Changes to an antibody Fv against an Emticicia DUF2249 protein

The target was a DUF2249 domain-containing protein from Emticicia: MTTQQVDNILEKLGDTALLDNFTAVLHEGDLLHILYPTFTLLHYETLIEFCAEEELFFYSANNKGSFQLTLLNDPVYDGE

The starting binder was this antibody Fv: VH: QVQLQQSGAELVRPGTSVKISCKASGYKSPVFIIGWVKQRPGHGLEWIGDILTTVGKGNYNEKFKGKATLTADTSSSTAYMQLSSLTSEDSAVYFCATHDGVWPYWGQGTTLTVSS VL: DIQMTQSSSSFSVSLGDRTTITCKASEDIFSFLAWFQQKPGNAPRLLISGADKLETGVPSRFSGSGSGKDYTLSITSLQTEDVATYYCQQFLSAPRTFGGGTKLEIK

In silico complex, binder last:
Amino acid sequence: MTTQQVDNILEKLGDTALLDNFTAVLHEGDLLHILYPTFTLLHYETLIEFCAEEELFFYSANNKGSFQLTLLNDPVYDGE
Amino acid sequence: QVQLQQSGAELVRPGTSVKISCKASGYKSPVFIIGWVKQRPGHGLEWIGDILTTVGKGNYNEKFKGKATLTADTSSSTAYMQLSSLTSEDSAVYFCATHDGVWPYWGQGTTLTVSS
Amino acid sequence: DIQMTQSSSSFSVSLGDRTTITCKASEDIFSFLAWFQQKPGNAPRLLISGADKLETGVPSRFSGSGSGKDYTLSITSLQTEDVATYYCQQFLSAPRTFGGGTKLEIK
Repeated sequence: MTTQQVDNILEKLGDTALLDNFTAVLHEGDLLHILYPTFTLLHYETLIEFCAEEELFFYSANNKGSFQLTLLNDPVYDGE
Repeated sequence: QVQLQQSGAELVRPGTSVKISCKASGYKSPVFIIGWVKQRPGHGLEWIGDILTTVGKGNYNEKFKGKATLTADTSSSTAYMQLSSLTSEDSAVYFCATHDGVWPYWGQGTTLTVSS
Repeated sequence: DIQMTQSSSSFSVSLGDRTTITCKASEDIFSFLAWFQQKPGNAPRLLISGADKLETGVPSRFSGSGSGKDYTLSITSLQTEDVATYYCQQFLSAPRTFGGGTKLEIK
């Protein structure tokens, strides 16, 4: 993600519950990471709708007892 | 390299409002969060809330909802905290600090005195 | 809310000695803990992040350790500039709570 794309995504996330009760927000290359101490059903439902509307992909992992959400524009493609 | 400069000390009457500013310089990340901390003698440090400055969205300690309002002006790289309905319990030093999960840079503090 | 407890409000310590400051969380914070130093009239200064990561420019006589609910800041070979109040803070979840502080003095 470019800096401008990150700013746009964050602005739209600001209207959602996804920017509530986070541990950290990190931008790393093409990835936007949001860490949460707890990931609720409301977070999950909001995430599905948000990514569908914004044409974003996501994945998640546990990170030292926190839930890490990662947003990206495009799944990894070789040579694309 | 990041520097945070806060507005000067305030002496105000109970029941009024005050707005404290925190001007940032030297930051490089599109993700820029300003946190606010209250310090009274004998009460230690209290987190008030933070604001994701590019979005203008604040996250608040429940204790300070209704008391504090966090805003930002990206054109001037300045975050603001407004405190409303002031009482003597609001007399404190208020700090701003950068926040991306770690607080490496702090403003110099703003002393607020609420006096009858 | 996650409560942070620093069991000692103050210590008197001789120059050159080793001292430790403890911090206990009410629940597991998974090393999402920071240590700050504050001198009168100044803003807090970050010393340690992630429980054990020394910040750039902080003297190597400072170190952090711990996991789960129990965390420690250690100062070896205490110096006069180390006279300050030390705070821990959890940054796992909001509200991002601080310990009550431990004031370090020279006897």

The site took in a helical stretch of the target from T3 to G14, a loop carrying L19, D20 and F22, and strand residues including T23, V25, H27 and L35. It extended to P37 and the turn from N63 to S66. All structures and binding effects were predicted by computation, and none was measured. Numbering is sequential along each chain, and residues without a heavy-chain or light-chain label belong to the target.

The first mutant carried heavy-chain V102->Y, at a CDR-H3 position with no lasting contact with the target. The change was predicted to be advantageous, and the mutant became the parent sequence, the best design so far and the basis for the next comparison. The tyrosine made no consistent contact either, so the contacts did not explain the gain.

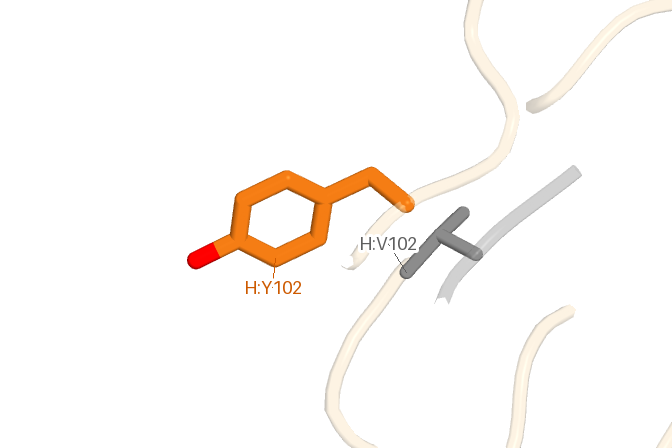
Heavy-chain V102->Y is shown with the old side chain gray and the new one orange; target residues, blue in close-ups, are too distant to appear here. Each close-up shows one of several predicted models, with close polar atoms joined by dashes; the discussion ignores those that don't recur across predictions.

Heavy-chain P30->S and I33->A came together in CDR-H1, where the proline had rested against T3, V6 and H27, and the isoleucine against F22. The pair was predicted to be damaging and was dropped. The mutant could not be placed reliably on the target. Both changes removed nonpolar surface, a plausible cost, but their effects could not be separated.

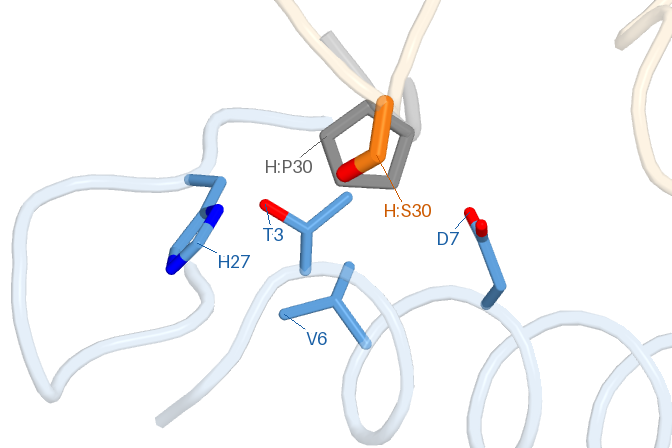
Heavy-chain P30->S is shown with target T3, V6, D7 and H27.

In CDR-L3, light-chain S93->I and R96->M replaced a serine that touched P37 and an arginine that hydrogen-bonded to the F22 backbone. This combination was predicted to be severely damaging, and the parent sequence stood. No dependable model of the complex emerged. The branched isoleucine may have crowded P37, or methionine may have given too little in return for the lost bond.

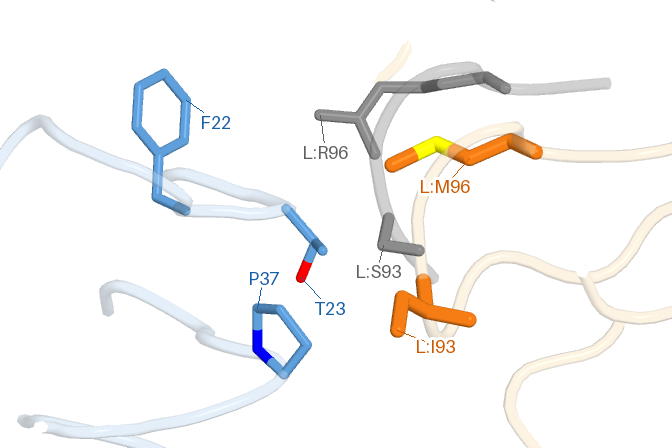
Light-chain S93->I and R96->M appear with target F22, T23 and P37.

Light-chain F30->W and F32->L altered the aromatic residues of CDR-L1. The first phenylalanine had lain against K64 and G65, the second against T23, L35 and S66. Predicted to be highly damaging, the mutant was set aside. Its binding geometry was uncertain, so either a bulkier ring at the turn or the loss of a flat face beside L35 could have been responsible.

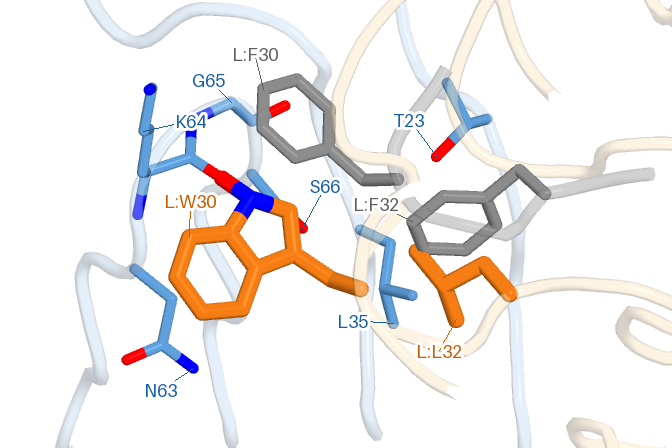
Light-chain F30->W and F32->L appear with target T23, L35, N63, K64, G65 and S66.

Heavy-chain L52->D changed a CDR-H2 leucine that packed against L19. On its own, this was predicted to be severely damaging, and the leucine stayed. There was no trustworthy structure to inspect, but the chemistry suggested a reason: aspartate would have to shed water to sit against L19, which offers a charge no compensating partner.

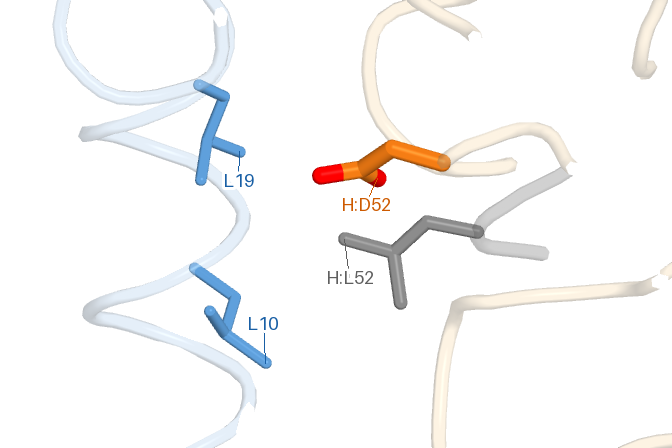
Heavy-chain L52->D is shown beside target L10 and L19.

The next mutant combined light-chain F32->W and L92->F. The phenylalanine had contacted T23, L35 and S66, while the CDR-L3 leucine touched P37 and made a backbone hydrogen bond to T23. Together the changes were predicted to be advantageous, and both entered the parent sequence.

The tryptophan kept T23 and L35, exchanged S66 for K64, and hydrogen-bonded to the K64 backbone. The new phenylalanine preserved the leucine's contacts and also reached G65 and S66. Tryptophan has a ring NH that phenylalanine lacks, so the gain may have come from that donor, from broader packing over the turn, or from both.

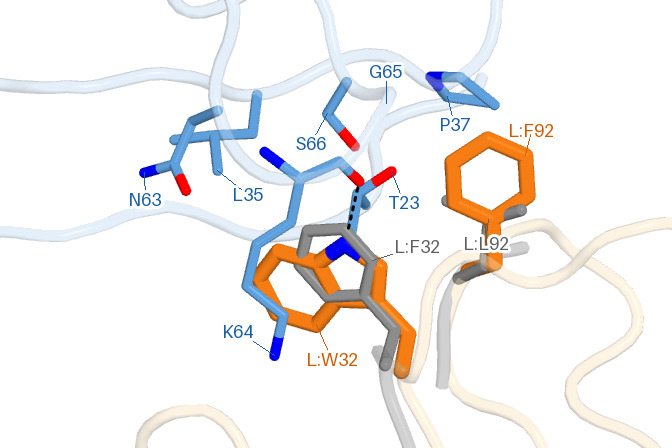
Light-chain F32->W and L92->F appear with target T23, L35, P37, N63, K64, G65 and S66.

Heavy-chain T54->R was paired with light-chain A94->T. The CDR-H2 threonine had only grazed D7 and L10, and the CDR-L3 alanine had no regular partner on the target. The prediction was that this pair was advantageous, and it was carried forward.

The arginine lay along D7 and L10 and formed salt bridges with D7 and E11, whereas the new threonine merely brushed N21 and F22. Nearby, heavy-chain S29 gained a hydrogen bond to H27, and heavy-chain P30 reached D7 and L10. D7 and E11 sit a helical turn apart, an arrangement suited to a long, positive side chain. That made arginine the likelier contributor, although this mutant did not isolate it.

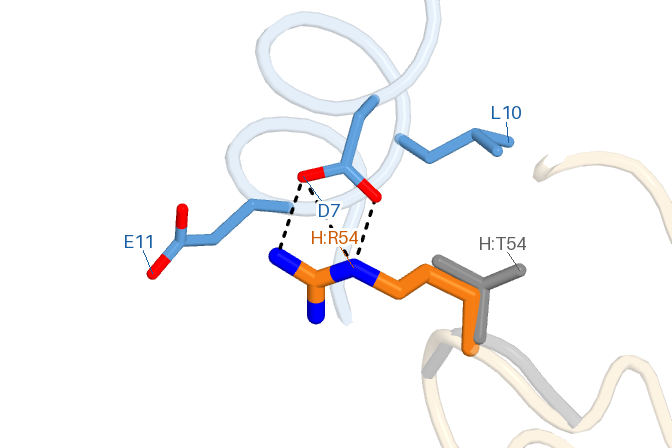
Heavy-chain T54->R is shown with target D7, L10 and E11.

Heavy-chain K57->I and light-chain F91->K followed. The CDR-H2 lysine had packed against D15 and L19 and formed salt bridges with D15 and D20; the CDR-L3 phenylalanine had scarcely reached T23. The mutant was predicted to be damaging and was not kept. Isoleucine touched E11, G14 and L19 but could not pair with the acids, and the new lysine remained marginal at T23. Despite some gains elsewhere, CDR-H1 lost contacts with T3, V6 and H27. The missing salt bridges offered one explanation, and a charge in place of a light-chain ring offered another.

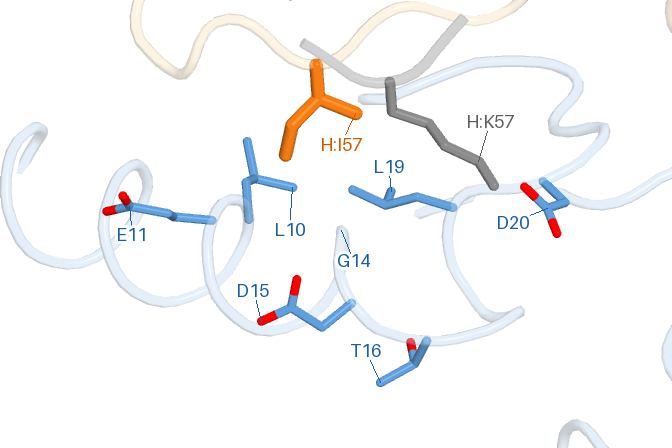
Heavy-chain K57->I appears with target L10, E11, G14, D15, T16, L19 and D20.

Another mutant joined heavy-chain K57->V to light-chain F30->Y, replacing the same salt-bridging lysine and the ring that lay on K64 and G65. A damaging effect was predicted, leaving the parent sequence as it was. Valine reached only G14, while tyrosine kept the ring's contacts, and heavy-chain N59 lost a hydrogen bond to the L19 backbone. A short, neutral side chain seemed a poor match for the acidic loop.

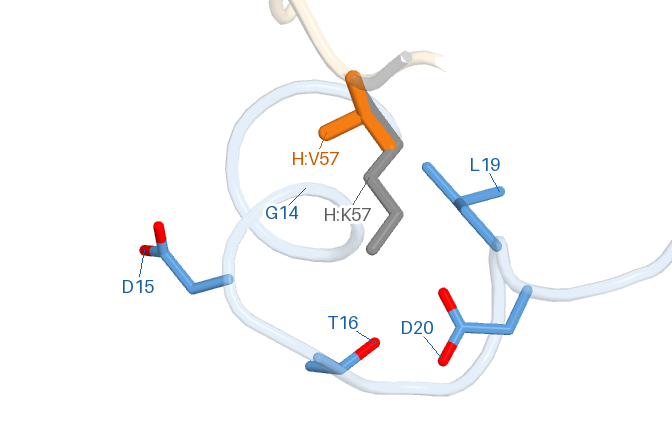
Heavy-chain K57->V appears with target G14, D15, T16, L19 and D20.

Light-chain W32->Q removed the indole that contacted T23, L35 and K64 and bonded to the K64 backbone. The change was predicted to be tolerated, with no clear gain or loss, so tryptophan remained in the parent sequence. Glutamine gave up T23 and L35 but retained the packing and hydrogen bond at K64, and added a bond to S66. Polar contacts at this turn apparently could compensate for lost aromatic surface.

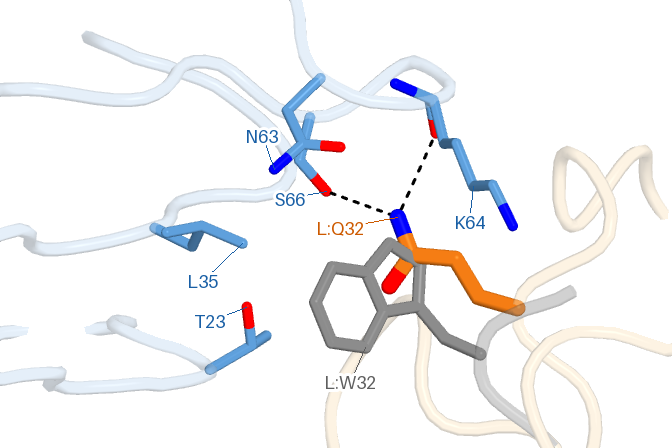
Light-chain W32->Q is shown with target T23, L35, N63, K64 and S66.

Light-chain R96->F replaced the arginine that bonded to the F22 backbone. This was predicted to be advantageous, and the mutant became the parent sequence. The ring settled against T23, while heavy-chain N59 switched its hydrogen bond from the backbone of L19 to that of F22. Among other shifts, heavy-chain K57 gave up packing on D15 and bonded to the T16 backbone, heavy-chain I33 left F22, and light-chain W32 reached N63.

The interface may have benefited from shedding a partly buried charge while F22 kept a polar partner. Arginine was evidently dispensable, so the earlier loss with methionine here probably reflected that side chain's fit or the accompanying light-chain S93->I.

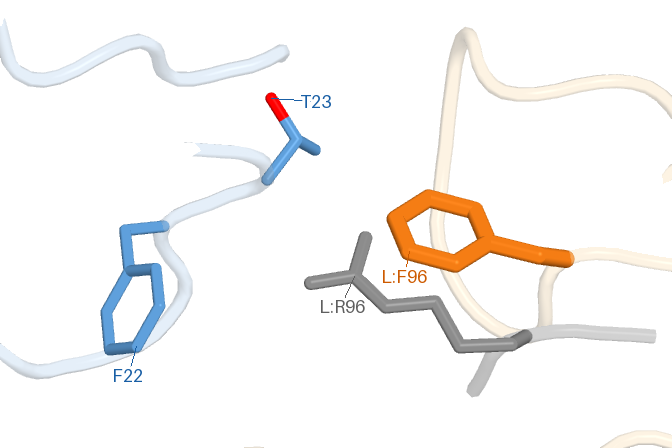
Light-chain R96->F is shown beside target F22 and T23.

Heavy-chain R54->V took away the arginine that lay on D7 and L10 and paired with D7 and E11. It was predicted to be damaging and was discarded. Valine held only L10, and CDR-H1 lost contacts with L10 and H27. Because this change stood alone, it supported the inference that reach and positive charge mattered opposite the acidic helix.

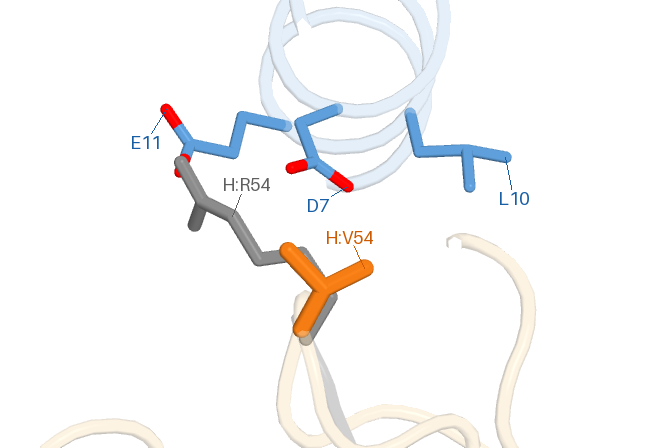
Heavy-chain R54->V appears with target D7, L10 and E11.

Light-chain F30->Y was then tried by itself, at the ring covering K64 and G65. The added hydroxyl was predicted to be tolerated, with essentially no effect, and the parent sequence kept phenylalanine. Tyrosine touched the same residues, suggesting that the shared ring did the work. This also pointed to heavy-chain K57->V as the costly half of the earlier pairing, though the parent sequence had since changed.

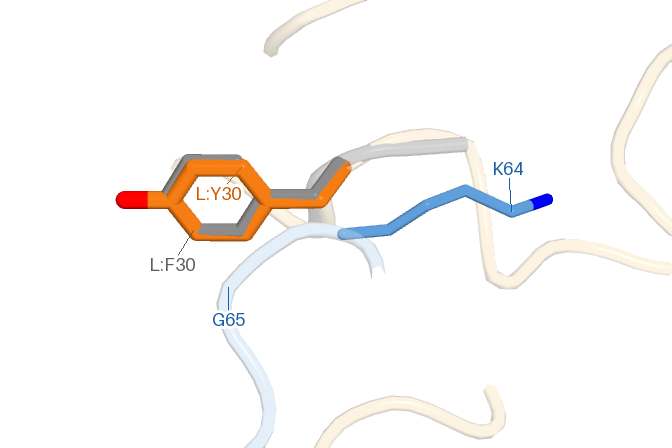
Light-chain F30->Y is shown beside target K64 and G65.

Heavy-chain I33->L and K57->W were made together. By now the isoleucine rested on V25, and the lysine engaged the T16 backbone, L19 and the charge of D20. The result was predicted to be strongly damaging, and neither change was retained. Leucine contacted F22 instead of V25. Tryptophan lay against L19 and D20 without the hydrogen bond or salt bridge, and heavy-chain L52 lost its hold on L19. Bulk apparently could not replace lysine's polar interactions, although the leucine may have shared the blame.

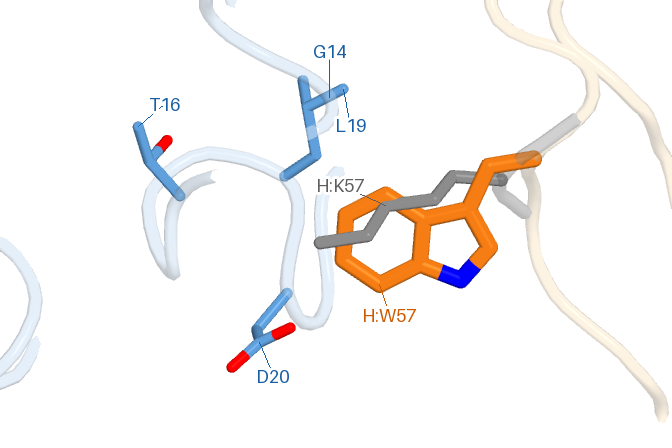
Heavy-chain K57->W appears with target G14, T16, L19 and D20.

Heavy-chain P30->S and R54->V both faced the helix, where the proline spanned T3, V6, D7 and L10 and the arginine bridged D7 and E11. This mutant was predicted to be damaging, and the parent sequence stood. Serine retained only T3, while valine touched D7 and L10 without salt bridges. Since the valine had been damaging alone, the serine's own cost remained unresolved.

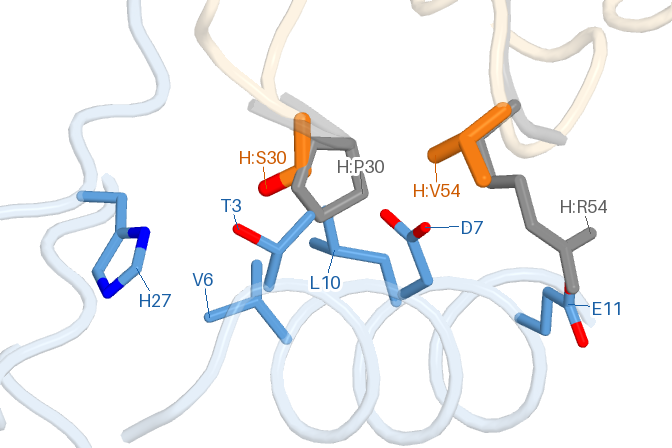
Heavy-chain P30->S and R54->V appear with target T3, V6, D7, L10, E11 and H27.

Heavy-chain V31->S changed a CDR-H1 valine nestled among L10, V25, L26 and H27. Small as it was, the change was predicted to be severely damaging, and it was rejected. Serine only skimmed D7 and L10, heavy-chain S29 lost its bond to H27, and heavy-chain P30 lost V6 and L10. The valine probably filled a nonpolar hollow between helix and strand, steadying the surrounding loop as well.

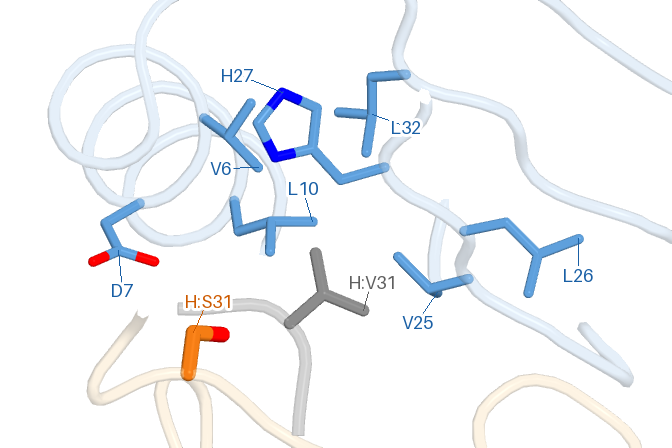
Heavy-chain V31->S is shown with target V6, D7, L10, V25, L26, H27 and L32.

Light-chain W32->F restored the starting residue where tryptophan contacted L35, N63 and K64 and bonded to the K64 backbone. The reversion was predicted to be damaging, so tryptophan stayed. Phenylalanine touched L35 and S66 but could donate no side-chain hydrogen bond. Taken with the tolerated glutamine, this suggested that a donor for K64 mattered more than an aromatic ring alone.

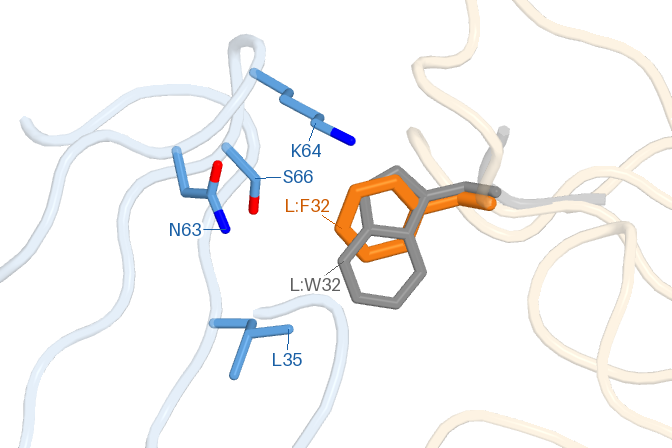
Light-chain W32->F appears with target L35, N63, K64 and S66.

The best design overall carried heavy-chain T54->R and V102->Y with light-chain F32->W, L92->F, A94->T and R96->F. Together these changes were predicted to be highly advantageous relative to the start, and the interface was modelled with confidence. Its sequence was: VH: QVQLQQSGAELVRPGTSVKISCKASGYKSPVFIIGWVKQRPGHGLEWIGDILTRVGKGNYNEKFKGKATLTADTSSSTAYMQLSSLTSEDSAVYFCATHDGYWPYWGQGTTLTVSS VL: DIQMTQSSSSFSVSLGDRTTITCKASEDIFSWLAWFQQKPGNAPRLLISGADKLETGVPSRFSGSGSGKDYTLSITSLQTEDVATYYCQQFFSTPFTFGGGTKLEIK

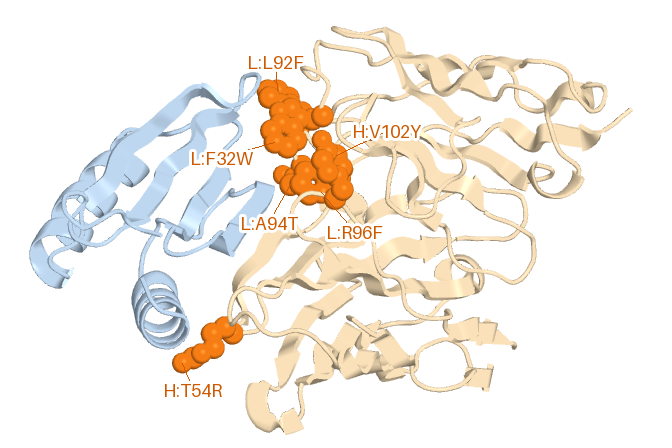
The whole final complex shows the target in pale blue, the binder in pale orange, and side chains that differ from the start as orange spheres.

In the heavy chain, the predictions favored nonpolar packing flanked by positive charge. Heavy-chain V31 fitted between L10 and V25, and heavy-chain L52 covered L19, while heavy-chain R54 paired with D7 and E11 and heavy-chain K57 with D20. Keeping heavy-chain P30 and I33 also looked prudent, although they, like the lysine, were changed only in combinations. Heavy-chain Y102 was favored without any evident contact.

In the light chain, the predictions favored a hydrogen-bond donor at position 32 for the K64 backbone, either tryptophan or glutamine, and phenylalanine at position 96 against T23. Phenylalanine or tyrosine served at light-chain position 30, and light-chain F92 lay on G65, though its own benefit was never isolated. The changes to avoid, by these predictions, were a small polar or acidic residue at the nonpolar heavy-chain contacts, neutral residues opposite the target's acids, and loss of the donor at the K64 turn.